# Shaping a minibinder for a Latilactobacillus acetyltransferase

The target is [ribosomal protein bS18]-alanine N-acetyltransferase from Latilactobacillus.

Target sequence: MIDDQPFYLARASQSDIPALIDIERSVYGGKTPWDRWAFASELSKRRTSIYLVLCQGSEVVAFVGAWFSTNEAHIANIAVRPSFQKRGIGHFLVHEVVALARDYPSQKITLEVRTGNTGAQSVYRRMGFKVVKTRRNYYVQEKEDAFSMCRILSQ

Starting binder: MLSPEERIERLMIWVWEYLRRNHPEIVRGEGFFPPDEESPWEKAKQAGFEALEEVKGIEDDEEQEKAFKKIFKKKFKKLYPKIEEELKKHQ

Structure prediction before any mutation:
């Protein structure tokens, strides 16, 4: 629970796909990095791909998806609707994926974050993530670099 | 037997799965491009739709799927070197 408002977390289903695409449009200026076939494929892989939605009432306000293996859990996609940003939702979702990665179990968990997003970087460092690589022009549209951050879970 | 819509969805989902398994760099965040014709995923989708057109006359679902996968892999094999070259510009 991120604040006092009633939110709930659930496994994403195929029926959520239109909402996931809408969130991407709202975050990426009308563009959708993943489309319905990408989401449909990801949601069909129950053992190695897990997608969670955070809802308030009937509205999906955020999602996170990750790929799991014994060596690594990787946060493949994460987005929070703009009107719900800066309320700790991203941190909450990453925290939930870390728990899933521990239960899998995965040796480590990784994510990418914009080099200009120092607030998120600070939060991830407090969660035990460390920068392991700089990826140039990772966000091609914005011409912005990303840090690959990693947290070891085997301890 | 699958409906035409079910066939299209199943085969396009397979395209994404094929890329994720064999070329994860295209879909693991590194391949994000503006939504135009230069995106690796958009190019792969176009190849998928071309393959769908080539197999639309095959009535047996299993035979159609086999033919689709073979045709898509051939098209993508020709496409991938150009995609790989463009991805290197962004690393």
């Amino acid at each position: 629970m991120i604040d006092d408002q009633p939110f709930y977390l659930a496994r994403a289903s195929q029926s959520d796909i239109p909402a996931l695409i809408d969130i991407e449009r709202s975050v990426y200026g009308g563009k959708t990095p993943w489309d319905r076939w990408a989401f449909a494929s990801e949601l069909s892989k129950r053992r190695t791909s897990i997608y969670l939605v955070l809802c308030q009432g009937s509205e999906v306000v955020a999602f996170v998806g990750a790929w799991f293996s014994t060596n690594e859990a990787h946060i493949a996609n994460i987005a929070v609707r703009p009107s719900f940003q800066k309320r700790g939702i991203g941190h909450f979702l990453v925290h939930e994926v870390v728990a899933l990665a521990r239960d899998y179990p995965s040796q480590k968990i990784t994510l990418e974050v914009r080099t200009g997003n120092t607030g998120a970087q600070s939060v991830y460092r407090r969660m035990g993530f460390k920068v392991v690589k700089t990826r140039r022009n990772y966000y091609v549209q914005e011409k912005e670099d990303a840090f690959s951050m990693c947290r070891i879970l085997s301890q | 037997m699958l409906s035409p819509e079910e066939r299209i969805e199943r085969l396009m989902i397979w395209v994404w799965e094929y890329l994720r398994r064999n070329h994860p760099e295209i879909v693991r965040g590194e391949g994000f491009f503006p939504p135009d014709e230069e995106s690796p995923w958009e190019k792969a989708k176009q190849a998928g739709f071309e393959a769908l057109e080539e197999v639309k006359g095959i009535e047996d679902d299993e035979e159609q799927e086999k033919a689709f996968k073979k045709i898509f892999k051939k098209k993508f094999k020709k496409l991938y070197p150009k995609i790989e070259e463009e991805l290197k510009k962004h690393q």

All structures and outcomes here are computed predictions, and none has been tested in the laboratory.

## The binder's second helix

What happens when binder Gly29, which only grazes the target's Tyr138, becomes Ala?

The variant comes out far ahead in the prediction and becomes the incumbent, the design on which further swaps are made. Ala29 has no stable contact with the target. Elsewhere, binder Glu9 gains packing against target Trp37, while binder Arg20 loses its packing against target Glu42. The benefit may be indirect, since alanine favors a helix more than flexible glycine does.

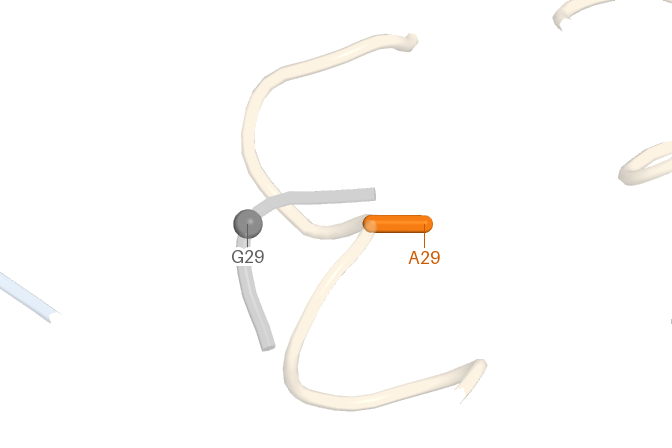
Gly29 to Ala, with the old binder laid onto the new pose, the old residue gray and the new orange; target residues, blue in close-ups, are too distant to appear here. Only one of the repeated predictions is pictured each time, with dashes for its possible hydrogen bonds; the text follows the consensus of the predictions, so the two can differ.

Binder Gly31 lies at the fringe of target Tyr138, Tyr139 and Val140. How does Gly31 to Trp fare?

It is predicted to weaken binding, so Gly31 stays. The tryptophan rests against a different patch, target Pro33, Trp34 and Asn77. Fitting in so large a ring may cost more than those contacts return.

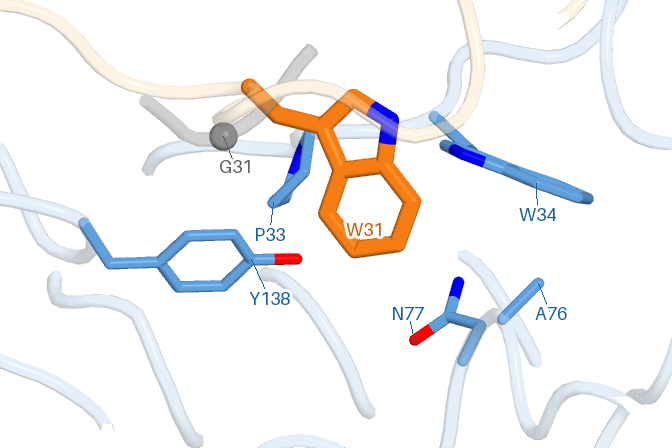
Gly31 to Trp, with target Pro33, Trp34, Ala76, Asn77 and Tyr138.

Binder Phe32 leans against target Tyr138. What follows from Phe32 to Asp?

A much weaker binder is expected, and the swap is dropped. The variant has no reliable placement on the target. A short, charged side chain probably cannot replace the packing of one aromatic ring against another.

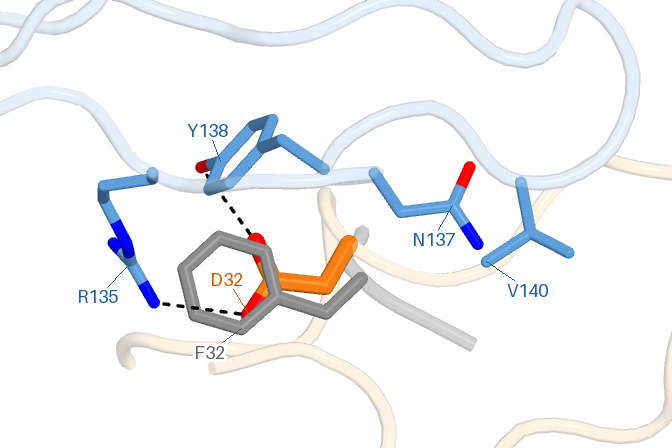
Phe32 to Asp, with target Arg135, Asn137, Tyr138 and Val140.

## The first helix and the loop after the second

Binder Trp16 nestles among target Trp34, Ala38, Ser41 and Glu42 and hydrogen-bonds to that glutamate, while binder Gln91 skims target Lys133. What do Trp16 to Ile and Gln91 to Tyr do together?

The pair is far inferior by the score, and neither is kept. No dependable binding arrangement emerges. Losing the ring and hydrogen bond at position 16 is a plausible cause, but this round cannot separate the swaps.

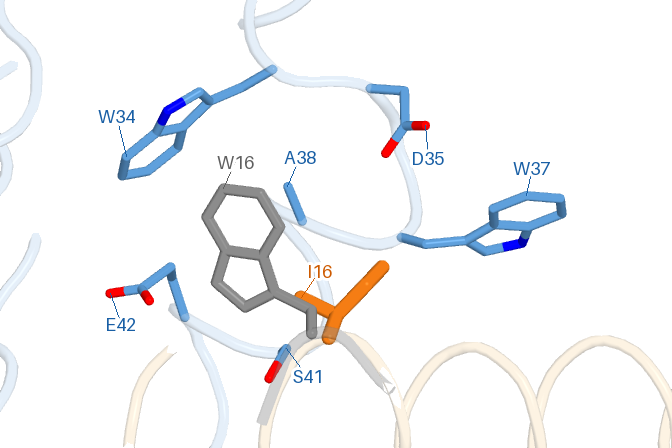
Trp16 to Ile, laid onto the earlier pose, with target Trp34, Asp35, Trp37, Ala38, Ser41 and Glu42.

In the binder's loop, Pro34 just brushes target Val140. Where does Pro34 to Ala rank?

It comes out behind in the prediction and is set aside. Ala34 sits against target Gln141, binder Arg20 regains its packing with target Glu42, and binder Arg28 moves its salt bridge from target Glu72 to Glu112. Proline's rigid ring may help hold the loop and its neighbors in place.

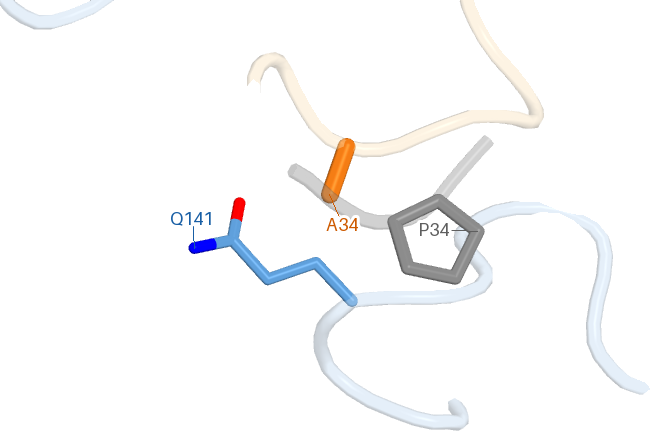
Pro34 to Ala, with the old binder laid onto the new pose, beside target Gln141.

And if the same proline, at the edge of target Val140, becomes Asn?

Predicted binding weakens greatly, so Pro34 remains. Asn34 brushes Val140 much as proline does, so the contacts do not explain the drop. Both replacements free the backbone, which suggests that loop shape matters here.

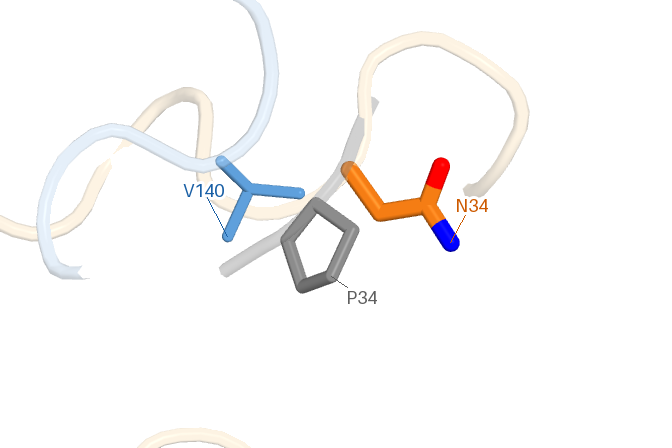
Pro34 to Asn, with target Val140.

Binder Glu9 forms a salt bridge with target Arg36 and both hydrogen-bonds to and rests against target Trp37. What is the effect of Glu9 to Asp?

The two designs are about level by the score, and the incumbent stands. Asp9 keeps all these interactions, suggesting that the shorter acid still reaches. Target Glu42 gains packing with binder Arg20 and loses it with binder Trp16.

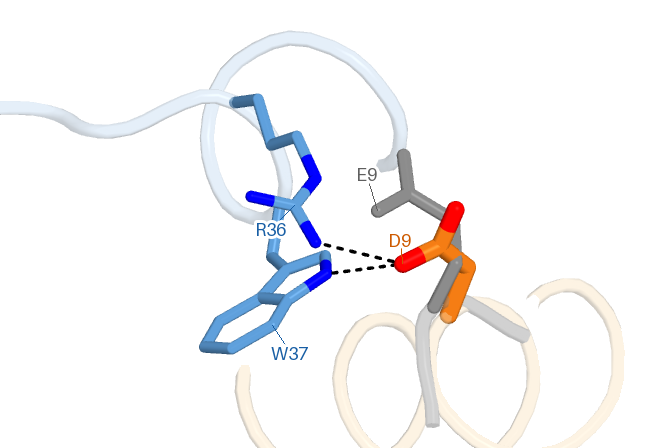
Glu9 to Asp, with target Arg36 and Trp37.

Binder Phe33, in the loop, makes only glancing contact with target Lys31 and Val140. How does Phe33 to Val compare?

It falls far behind in the prediction, and Phe33 is retained. The binder no longer settles into a trustworthy pose. Such light contacts hardly account for this; perhaps the ring supports the loop in a way that small, branched valine cannot.

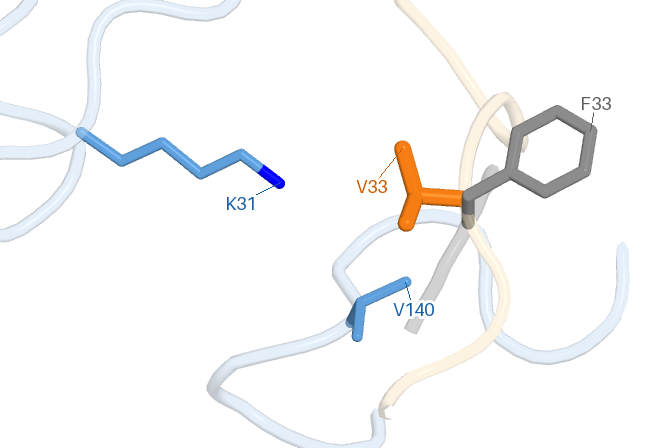
Phe33 to Val, laid onto the earlier pose, with target Lys31 and Val140.

On the first helix, binder Arg20 forms a salt bridge with target Glu42, hydrogen-bonds to the backbone of target Thr48 and lies against target Trp67. What does Arg20 to Lys do?

The variant is expected to be a far weaker binder and is discarded. Its placement is too uncertain to read contacts from. Lysine keeps the charge, so arginine's flat tip, with its several hydrogen-bond donors, probably matters.

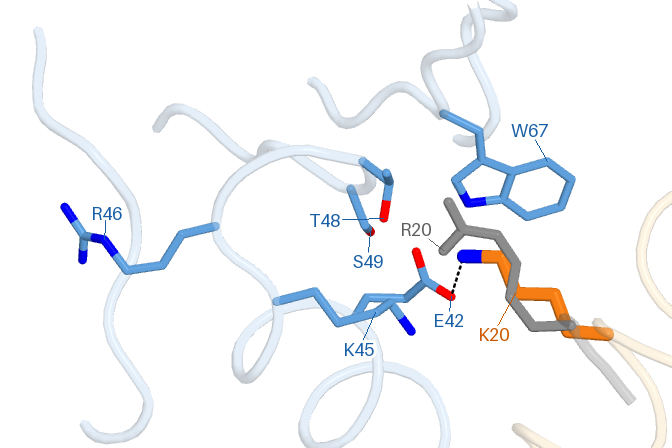
Arg20 to Lys, with target Glu42, Lys45, Arg46, Thr48, Ser49 and Trp67.

Binder Met12, on the same helix, presses against target Trp37. What comes of Met12 to Trp?

This swap is predicted to weaken binding sharply, leaving the incumbent in place. No convincing pose is found. Flexible methionine may mold itself to Trp37 where a bulky, rigid ring cannot.

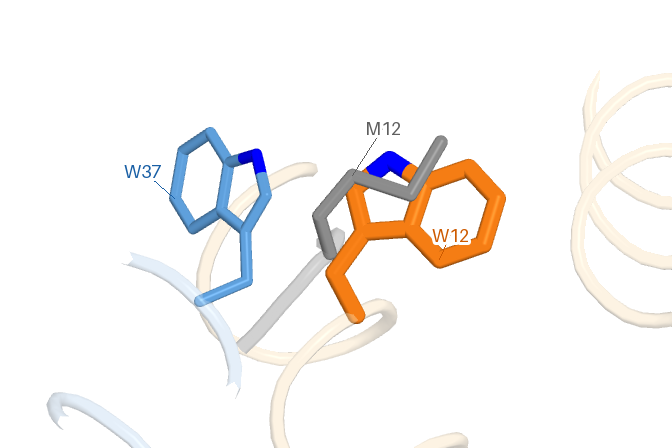
Met12 to Trp, with target Trp37.

## Around the target's Trp34 and Trp67

Binder Glu30, on the second helix, scarcely reaches target Pro33. How does Glu30 to Ile turn out?

It is superior by the score and becomes the incumbent. Ile30 lightly touches target Pro33 and Trp34. Binder Phe32 gains a hydrogen bond from its backbone to that of target Val140, and binder Arg20 regains packing with target Glu42. A nonpolar side chain likely suits the two rings better than an acid, though the gain may also come from those other contacts.

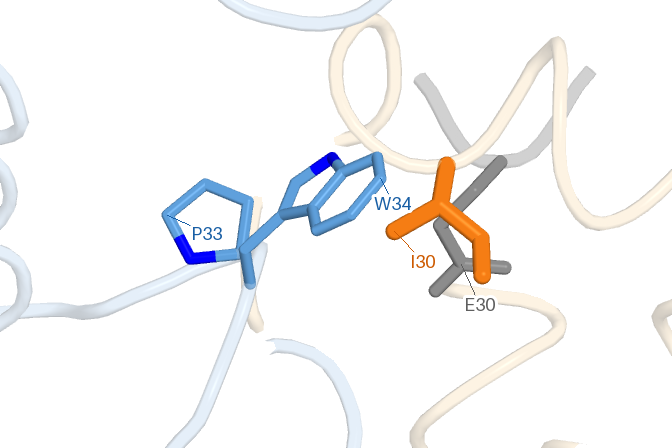
Glu30 to Ile, with target Pro33 and Trp34.

With Ile30 present, binder Arg20 lies against target Glu42 and Trp67, pairs with the charge of Glu42, and sits near the target's positive Lys45. What does Arg20 to Lys do in this setting?

It comes out behind in the prediction, so Arg20 stays. Lys20 keeps the packing and salt bridge, but binder Arg28 loses a hydrogen bond to target Thr110. Both lysine rounds suggest that arginine supplies more than charge.

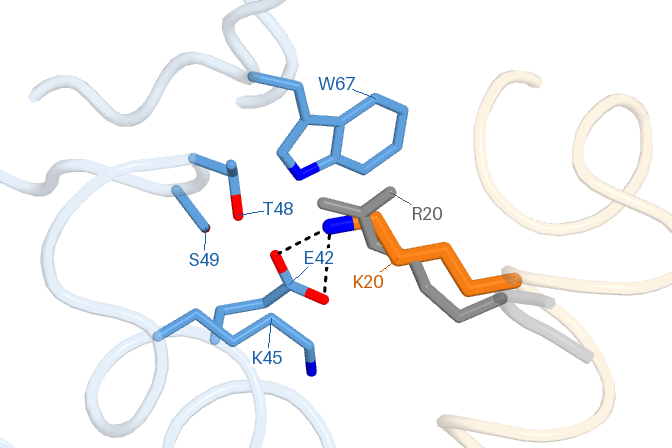
Arg20 to Lys, with target Glu42, Lys45, Thr48, Ser49 and Trp67.

From the second helix, binder Arg28 meets the target's strands, resting against Trp67 and His74, forming a salt bridge with Glu72 and hydrogen-bonding to His74 and Thr110. What about Arg28 to Asn?

The result is far inferior by the score and is not kept. Asn28 retains only the Trp67 contact. Binder Phe32 and Phe33 lose their respective hydrogen bond and packing with target Val140, and binder His90 loses its hydrogen bond to the backbone of target Asn137, although binder Pro35 gains a backbone hydrogen bond to target Lys31. Short, neutral asparagine probably cannot anchor this side of the interface.

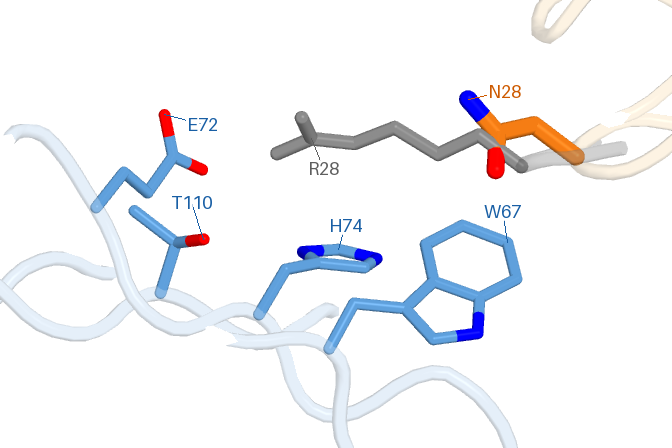
Arg28 to Asn, with target Trp67, Glu72, His74 and Thr110.

## The first helix and the binder's tail

Binder Trp16 sits against target Trp34, Ala38, Ser41 and Glu42, hydrogen-bonding to Glu42, while binder Gln91 grazes target Lys133, Thr134 and Arg135. How do Trp16 to Tyr and Gln91 to Glu fare together?

They are predicted to strengthen binding, and both enter the incumbent. Tyr16 preserves the packing and hydrogen bond, and Glu91 brushes target Arg136. Binder Glu17 and Ile30 now pack against target Ser41 and Trp34 respectively, though the binder's own Glu42 approaches the like charge of target Asp35. A smaller ring may let the helix seat more closely, or an acid may suit the basic patch near the tail, but neither swap can be credited alone.

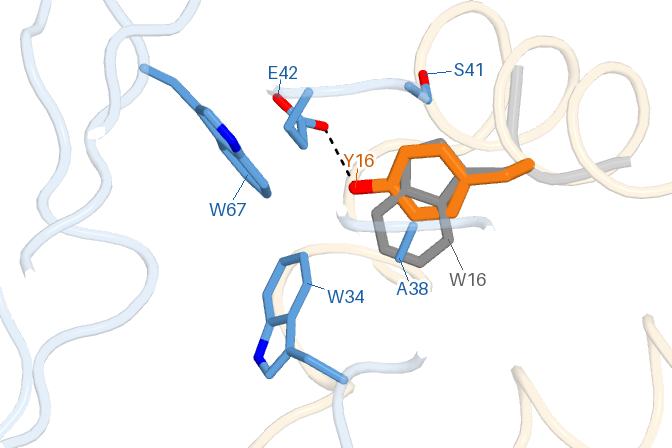
Trp16 to Tyr, with target Trp34, Ala38, Ser41, Glu42 and Trp67.

Binder Glu9 still has its salt bridge to target Arg36 and its hydrogen bond and packing with target Trp37. What does Glu9 to Asp do to this incumbent?

The variant is expected to be a stronger binder and is adopted. Asp9 makes the same contacts, so they do not explain the gain. Since this swap is neutral in the earlier round, the value of the shorter acid seems to depend on the surrounding sequence.

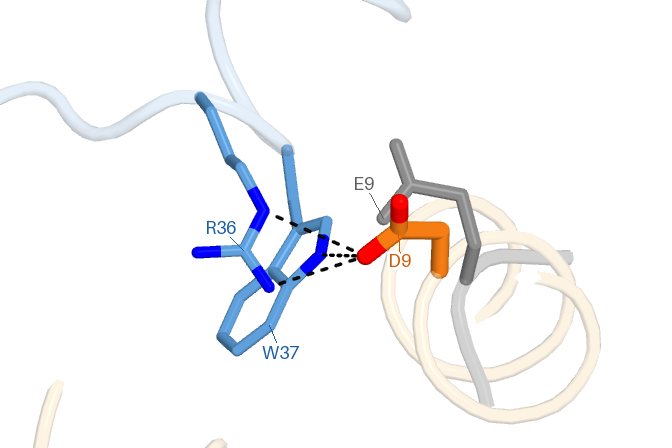
Glu9 to Asp, beside target Arg36 and Trp37.

## The whole interface

The best design carries Gly29 to Ala, Glu30 to Ile, Trp16 to Tyr, Gln91 to Glu and Glu9 to Asp. It comes out far ahead of the start in the prediction, with a confidently modelled interface.

Final binder: MLSPEERIDRLMIWVYEYLRRNHPEIVRAIGFFPPDEESPWEKAKQAGFEALEEVKGIEDDEEQEKAFKKIFKKKFKKLYPKIEEELKKHE

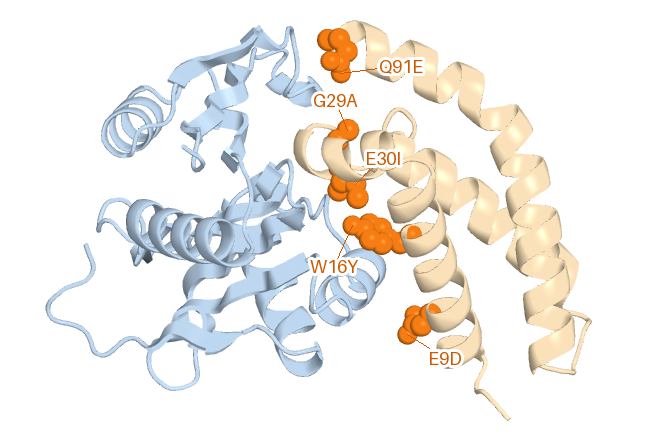
The final complex, with the target pale blue, the binder pale orange and side chains that differ from the start as orange spheres.

Along the binder's first helix, the predictions favor an acid at position 9 for target Arg36, flexible methionine at 12 for target Trp37, and arginine at 20 for target Glu42 and Trp67. Position 16 appears to suit an aromatic ring that can hydrogen-bond to target Glu42, though that evidence comes from paired swaps.

On the second helix, they favor arginine at 28 for target Trp67, Glu72 and His74, alanine at 29, nonpolar isoleucine at 30 beside target Pro33 and Trp34, and phenylalanine at 32 against target Tyr138. In the loop they favor keeping binder Phe33 and Pro34 near target Val140.

They disfavor tryptophan at binder positions 12 and 31, an acid at 32, and shorter substitutes for either arginine. They also caution against treating a loop residue as dispensable because it touches the target only lightly.